# Redesigning a minibinder against a ChsH2 C-terminal OB-fold domain-containing protein

The target was a ChsH2 C-terminal OB-fold domain-containing protein from unclassified Peptococcaceae.

Target sequence: MECGKKTVPLREELWTASGDQAGLIGSGCTLCGEIFFPKKKSAFCPHCQHEGLQDATLGSRGRITTFTMVHQQPAGGFYKGPVPYAYGVVQLPDGVNVETLFTGCRPDEIRTGLEARLAIEKLYEEDDGTEVLTYKFVPTV

Starting binder: GRRKRRFFELKRRLEAKARRTKDNDRKLQIRSYVIQSTLRLDRPTDKQLDEALEEMERMLREQ

Predicted starting complex, target first:
Amino acid sequence: MECGKKTVPLREELWTASGDQAGLIGSGCTLCGEIFFPKKKSAFCPHCQHEGLQDATLGSRGRITTFTMVHQQPAGGFYKGPVPYAYGVVQLPDGVNVETLFTGCRPDEIRTGLEARLAIEKLYEEDDGTEVLTYKFVPTV
Amino acid sequence: GRRKRRFFELKRRLEAKARRTKDNDRKLQIRSYVIQSTLRLDRPTDKQLDEALEEMERMLREQ
């Protein structure tokens, strides 16, 4: 008999279900080569208007290009961890910028230029014990 | 519904505000709220959505 707590992603189609080898799911244009994250619902490229957007699995490692410290728990309950917390941008080798939370280090250790790797981690639990997962990045500190 | 339509209206306005914001910290603080609240939107309670709408309106009023 299956016994265990339920886990769900924050949103479908944000990352592949590949376990330890998860990658974010974006879109790539077959004409201009632009890459987007999260994936677009439309097949039309926002950059060049070509009807050639396809799903793309993105790299799981990148570099922190900028970040800020958020000092206040956001209204609406979408983040319930400690404050201040860092929020920033990781640029992947594909060229796409991913805006993200960070994990696996203290906020005061975060620096622009650090390498960071994708992690899938609990964001919060629902009242029934269901764990809601999201993507985050772990800086190499 | 009406709350979700209002949410996407405010989201567009905050995205425009973020594009015009020069200070990187303030730009990212606006963007962080918009992105994180948008990702959560699939199954919000009415309370969560009302709180988000109120916060977005406050952020639009700020310098």

All structures and binding effects here are model predictions, and experiments might show something different.

## Q48N

The Q48N variant was predicted to bind more avidly than the starting design. In the binder's third helix, Q48 had only grazed target G76, whereas the shorter asparagine packed against it. Glycine leaves the backbone exposed, which may suit a compact neighbor. Binder R43 also gained packing on target V8 and V132. This variant became the parent.

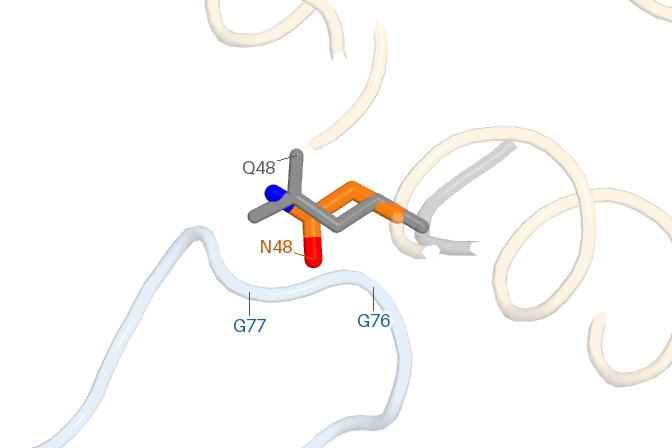
Q48N beside target G76 and G77, with the old side chain gray, the new one orange and target residues blue. Dashes in these pictures mark polar contacts in a single prediction; the discussion ignores those that don't recur across predictions.

## R43M

R43M came out as strongly affinity-reducing in the prediction. From a binder loop, R43 had packed on target V8 and V132 and formed a salt bridge with E126. Methionine kept none of this and only brushed target L10, suggesting that length without charge was insufficient. Arginine stayed.

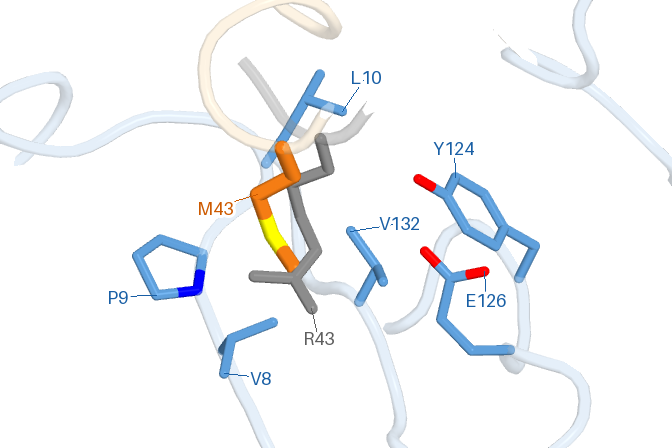
R43M with target V8, L10, E126 and V132.

## E51I

On its own, E51I looked likely to bind about as tightly as the parent. The third-helix glutamate had packed on target A75 and hydrogen-bonded to the G76 backbone. Isoleucine gave up the bond but packed on both residues, apparently an even trade, and was not kept.

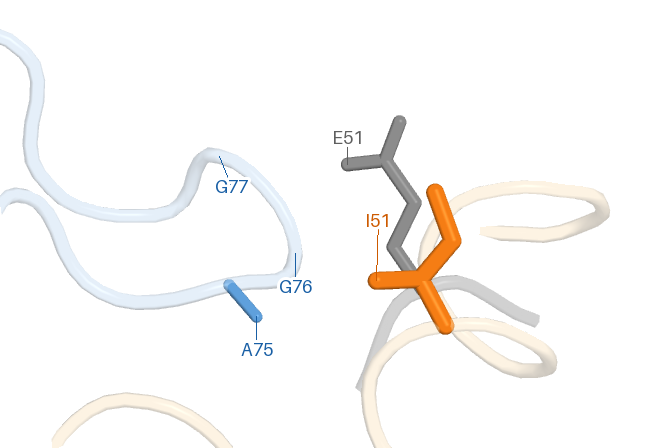
E51I beside target A75, G76 and G77.

## N24K and I35N

With N24K and I35N, both in the second helix, predicted affinity climbed. Position 24 exchanged a hydrogen bond to target T66 for one to the F67 backbone. I35 had packed on target E99, while asparagine hydrogen-bonded to Y87, plausibly a better use of these polar surroundings. Binder Q36 also gained a bond to target Y85. Neither replacement could be credited alone, and both entered the parent.

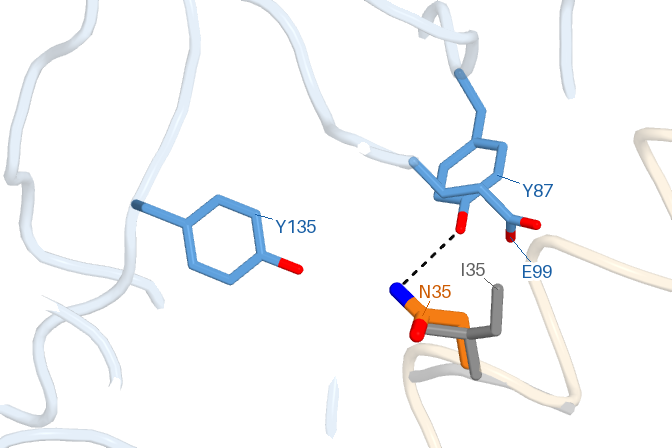
I35N with target Y87, E99 and Y135.

## R40Y

The binder with R40Y was expected to hold the target more avidly than the parent. This second-helix arginine had packed on target F78 and Y124 and hydrogen-bonded to Y124 and the G77 backbone. Tyrosine lost the bonds but extended the packing to L10 and G77. A broad ring probably suited this largely nonpolar patch better than a flexible charged chain. Y40 was carried forward.

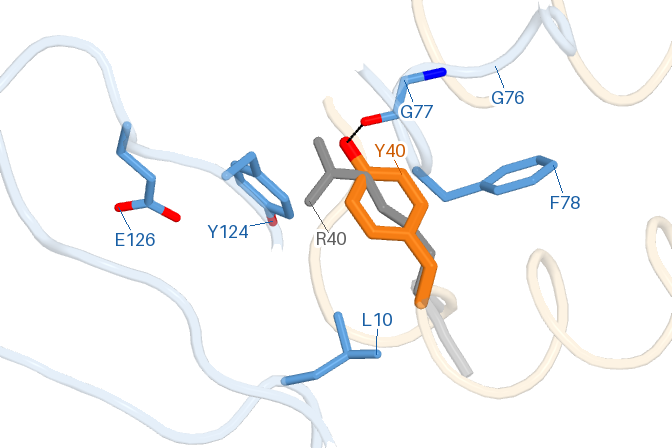
R40Y among target L10, G77, F78 and Y124.

## Y33S

The prediction marked Y33S as severely weakening. From the second helix, Y33 had lain against target P74, A75 and F78 and hydrogen-bonded to the A75 backbone. Serine made no lasting contact, and new hydrogen bonds elsewhere evidently did not make up for the missing ring. Tyrosine was retained.

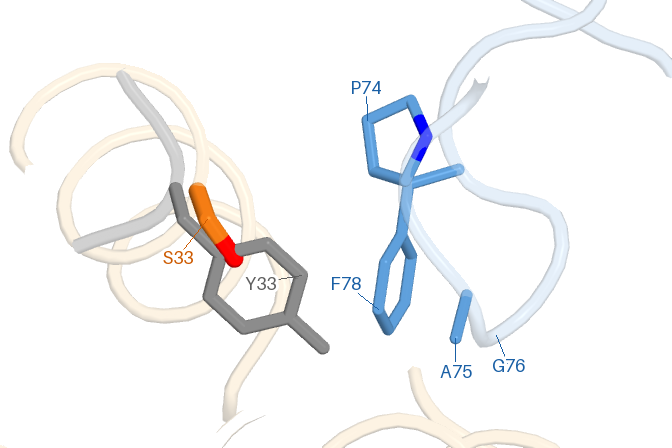
Y33S beside target P74, A75 and F78.

## S37P and N48D

Together, S37P and N48D were predicted to bind far less tightly than the parent. Position 37 still packed on target F78, and position 48 on G76, but binder Q29 and Q36 lost their hydrogen bonds to target M69 and Y85. Proline may have distorted the second helix, although this pair alone could not assign blame. It was dropped.

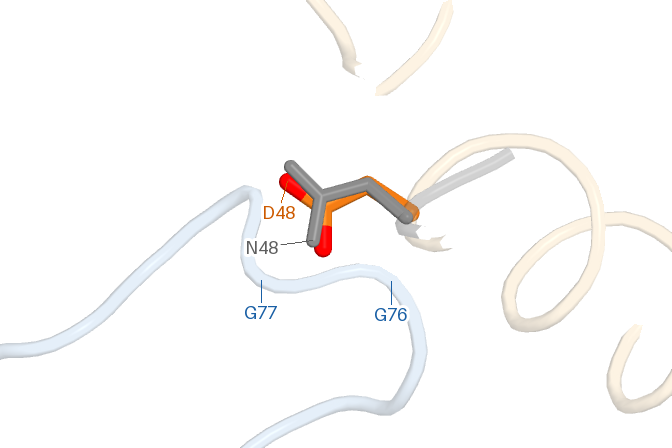
N48D, made alongside S37P, near target G76 and G77.

## N48D

When N48D was made alone, computed affinity was essentially preserved. Aspartate, similar in size to asparagine, packed on target G76 just as before. That pointed to proline, which lacks the backbone NH a helix needs, as the likely cause of the preceding loss. The parent kept N48.

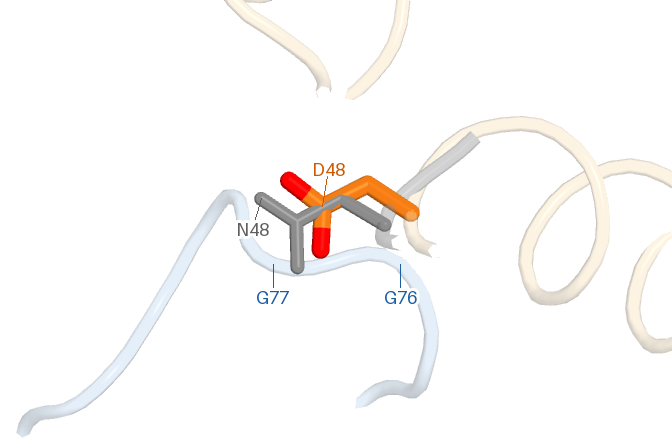
N48D beside target G76 and G77.

## R31A and E55D

The variant with R31A and E55D was expected to bind less avidly than the parent. In the second helix, R31 had packed on target E99 and formed a salt bridge with it, while alanine scarcely reached E99 or Y87. In the third, E55 had only skimmed target A75, while aspartate packed there and bonded to its backbone. The lost salt bridge was a plausible cause, but was not isolated. Neither replacement was kept.

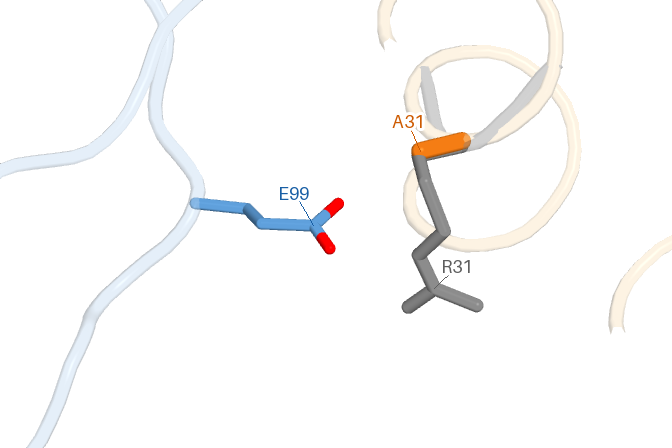
R31A opposite target E99.

## K24Q

K24Q read as neutral for predicted affinity. Glutamine lost the lysine's hydrogen bond to the target F67 backbone and found no stable substitute. The bond thus seemed dispensable, hinting that I35N had mattered more in the earlier pair. K24 remained.

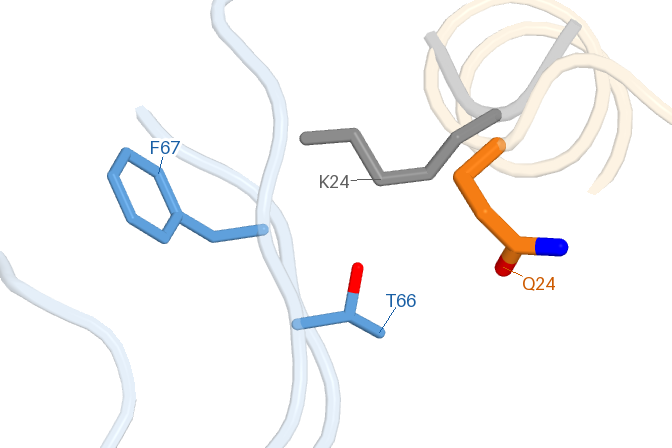
K24Q near target T66 and F67.

## E55K

By itself, E55K was modelled as binding much less tightly than the parent. Lysine packed on target A75, which glutamate had hardly reached, yet binder K24 and D25 lost their hydrogen bonds to target F67 and T68. The charge reversal may have shifted the binder, but the local contacts did not explain so large a loss. Glutamate stayed.

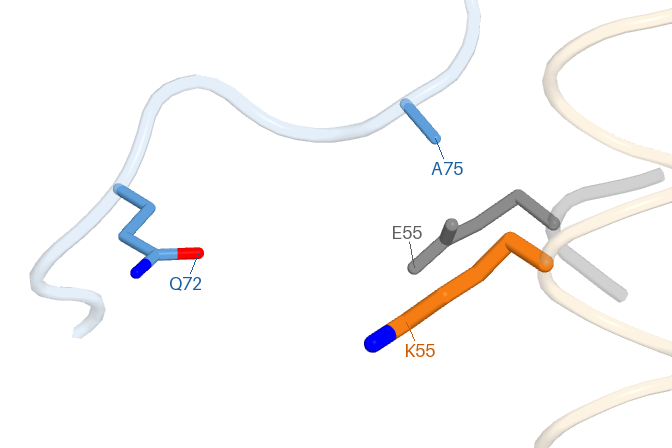
E55K near target Q72 and A75.

## S32A and N48Q

With S32A and N48Q, predicted affinity slipped. Alanine in the second helix packed on target Y87 as serine had. Glutamine kept the packing on target G76 and added a backbone hydrogen bond, but binder Y40 lost target G77 and Y124. The result agreed with the earlier preference for a shorter residue at 48, though S32A might have contributed. The pair was set aside.

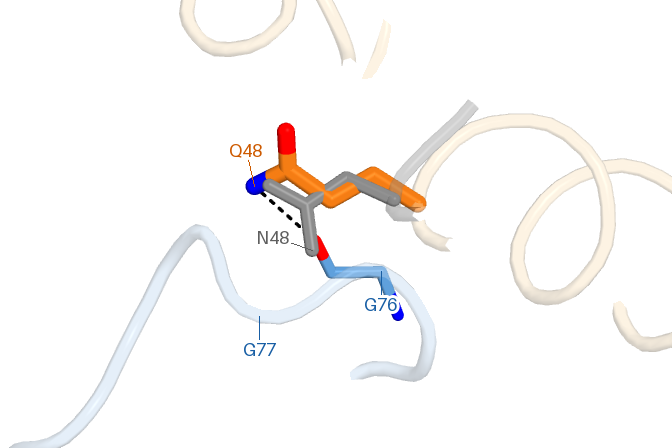
N48Q beside target G76 and G77.

## R43N

The R43N binder was expected to be less avid than the parent. In this parent, R43 packed on target L10 and V132, hydrogen-bonded to Y124 and paired with E126. Asparagine held no steady contact and was not adopted. Considered with methionine, it suggested that the site wanted both reach and positive charge.

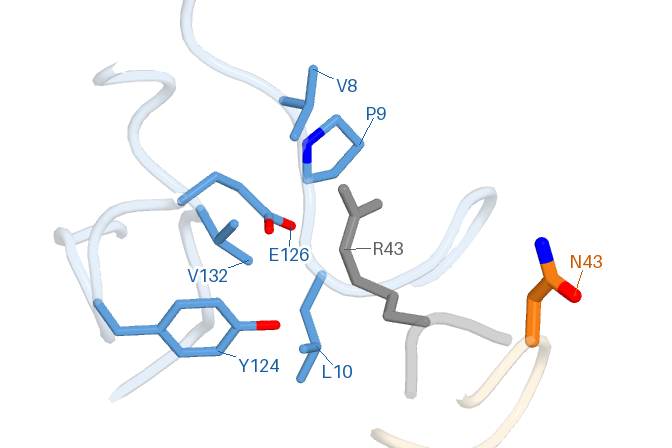
R43N with target L10, Y124, E126 and V132.

## Q36L and S37F

Q36L with S37F was computed to be roughly affinity-neutral. In the second helix, leucine kept the glutamine's packing on target F78 and Y87 and added L101, but lost the hydrogen bond to Y85. Phenylalanine retained the serine's contact with F78 and also reached G76. The added packing may merely have offset the lost bond, and the parent stood.

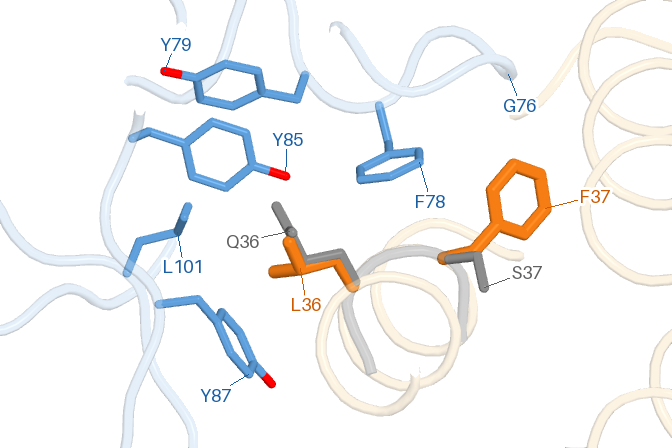
Q36L and S37F among target G76, F78, Y85, Y87 and L101.

## S32W

Alone, S32W was predicted to bind less tightly than the parent. Serine had touched only target Y87, whereas tryptophan packed on V70, F78, Y79, Y85, Y87 and L101 and hydrogen-bonded to Y85. However, binder Q36 lost its hold on Y85 and Y87, so the bulky ring probably crowded a useful neighbor. Serine was kept.

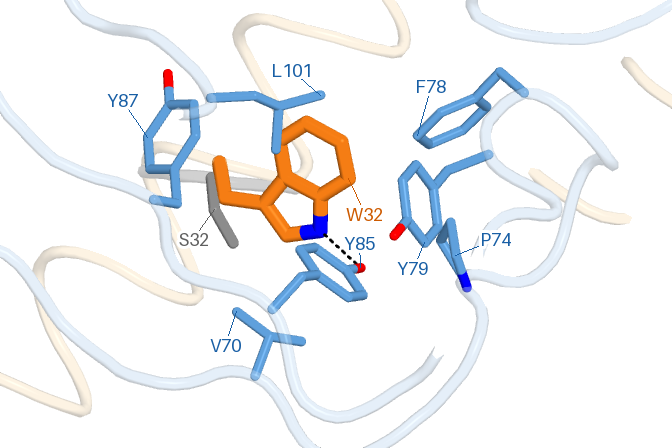
S32W among target V70, F78, Y79, Y85, Y87 and L101.

## R43T

With R43T, modelled affinity fell. The short, uncharged threonine made no persistent contact, giving up the packing on target L10 and V132 and the bonds to Y124 and E126. This again implied a need for arginine's length and charge, and R43 remained.

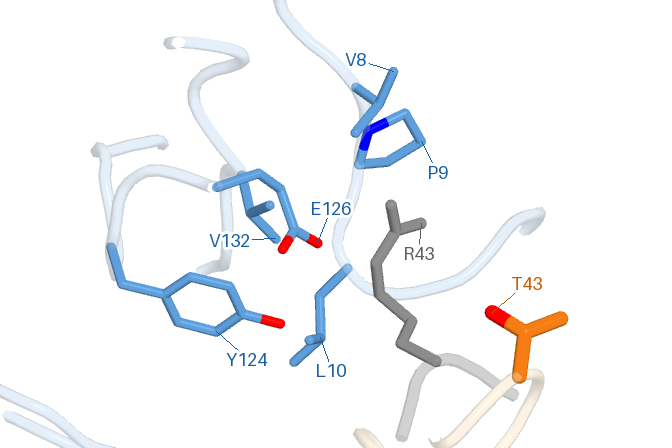
R43T with target L10, Y124, E126 and V132.

## T38S and N48D

The binder carrying T38S and N48D was expected to match the parent in avidity. At second-helix position 38, threonine and serine both barely met target R11, and aspartate again packed on target G76. These conservative replacements left the contacts much as they were and were not taken up.

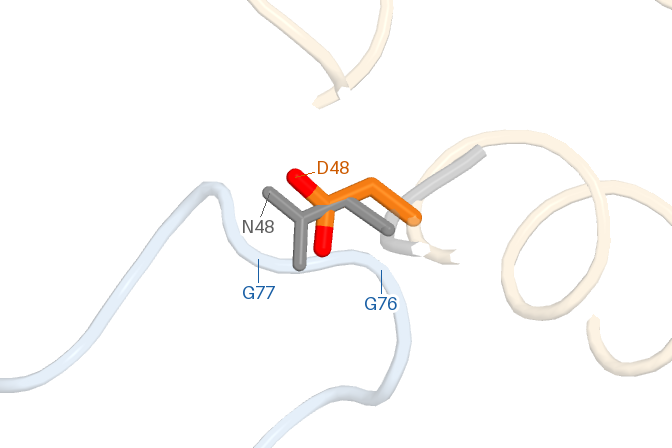
N48D, made alongside T38S, near target G76 and G77.

## Q29Y

Q29Y registered as about neutral in predicted affinity. The second-helix glutamine had hydrogen-bonded to the backbone of target M69, while tyrosine packed on V70 instead. Either way of meeting this strand seemed adequate, and Q29 stayed.

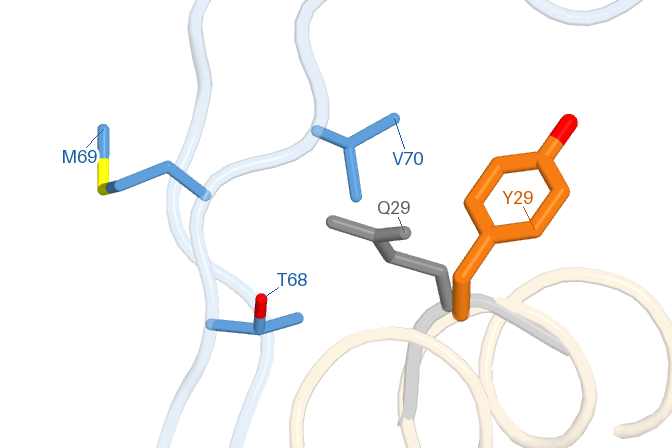
Q29Y along target T68, M69 and V70.

## S32G and E51L

Taken together, S32G and E51L looked likely to bind as tightly as the parent. Glycine only grazed target Y87 and E99, where serine had packed on Y87, and binder Q36 lost its bond to target Y85. Leucine, like glutamate in this parent, scarcely met target A75 and G76. Neither original side chain appeared essential, although the effects could have cancelled. The parent was unchanged.

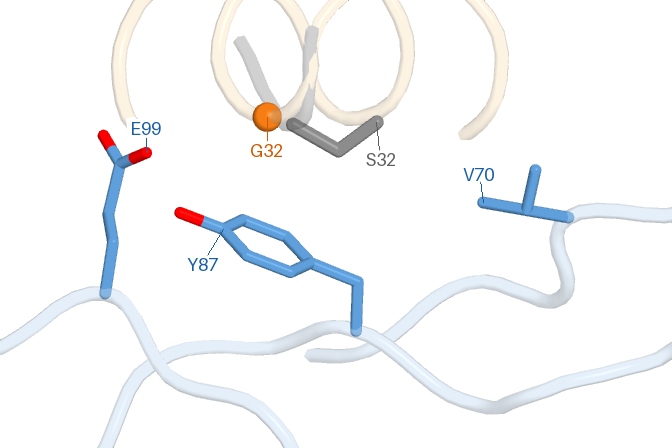
S32G near target V70, Y87 and E99.

## The final design

The best design was the R40Y variant, which also carried Q48N, N24K and I35N. It was predicted to bind far better than the start, with a confidently modelled interface.

Final binder: GRRKRRFFELKRRLEAKARRTKDKDRKLQIRSYVNQSTLYLDRPTDKNLDEALEEMERMLREQ

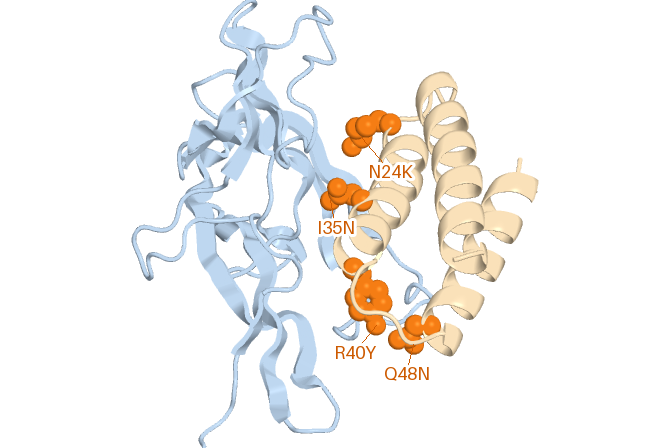
The final complex, with the target pale blue, the binder pale orange and side chains that differ from the start as orange spheres.

## What this target wants from a binder

The predictions favored an interface carried by the binder's second helix and the following loop. They preferred aromatic rings at 33, against target P74, A75 and F78, and at 40, against L10, G77, F78 and Y124. Arginine at 43, reaching target E126, outperformed every alternative tried. R31 opposite target E99 and N35 bonded to Y87 also looked useful, though neither was tested alone. Binder L28 on target T66 to T68, and L39 on L10, L14 and Y135, supplied nonpolar packing but were never varied.

Small residues seemed to suit position 32, and asparagine or aspartate suited 48 beside target G76. Positions 24, 29, 38 and 51 tolerated the alternatives tried, as did 36 and 37 when both were made hydrophobic. The predictions argued against serine at 33, uncharged residues at 43, tryptophan at 32, lysine at 55 and, by inference, proline at 37. As S32W showed, more contact did not necessarily mean tighter predicted binding.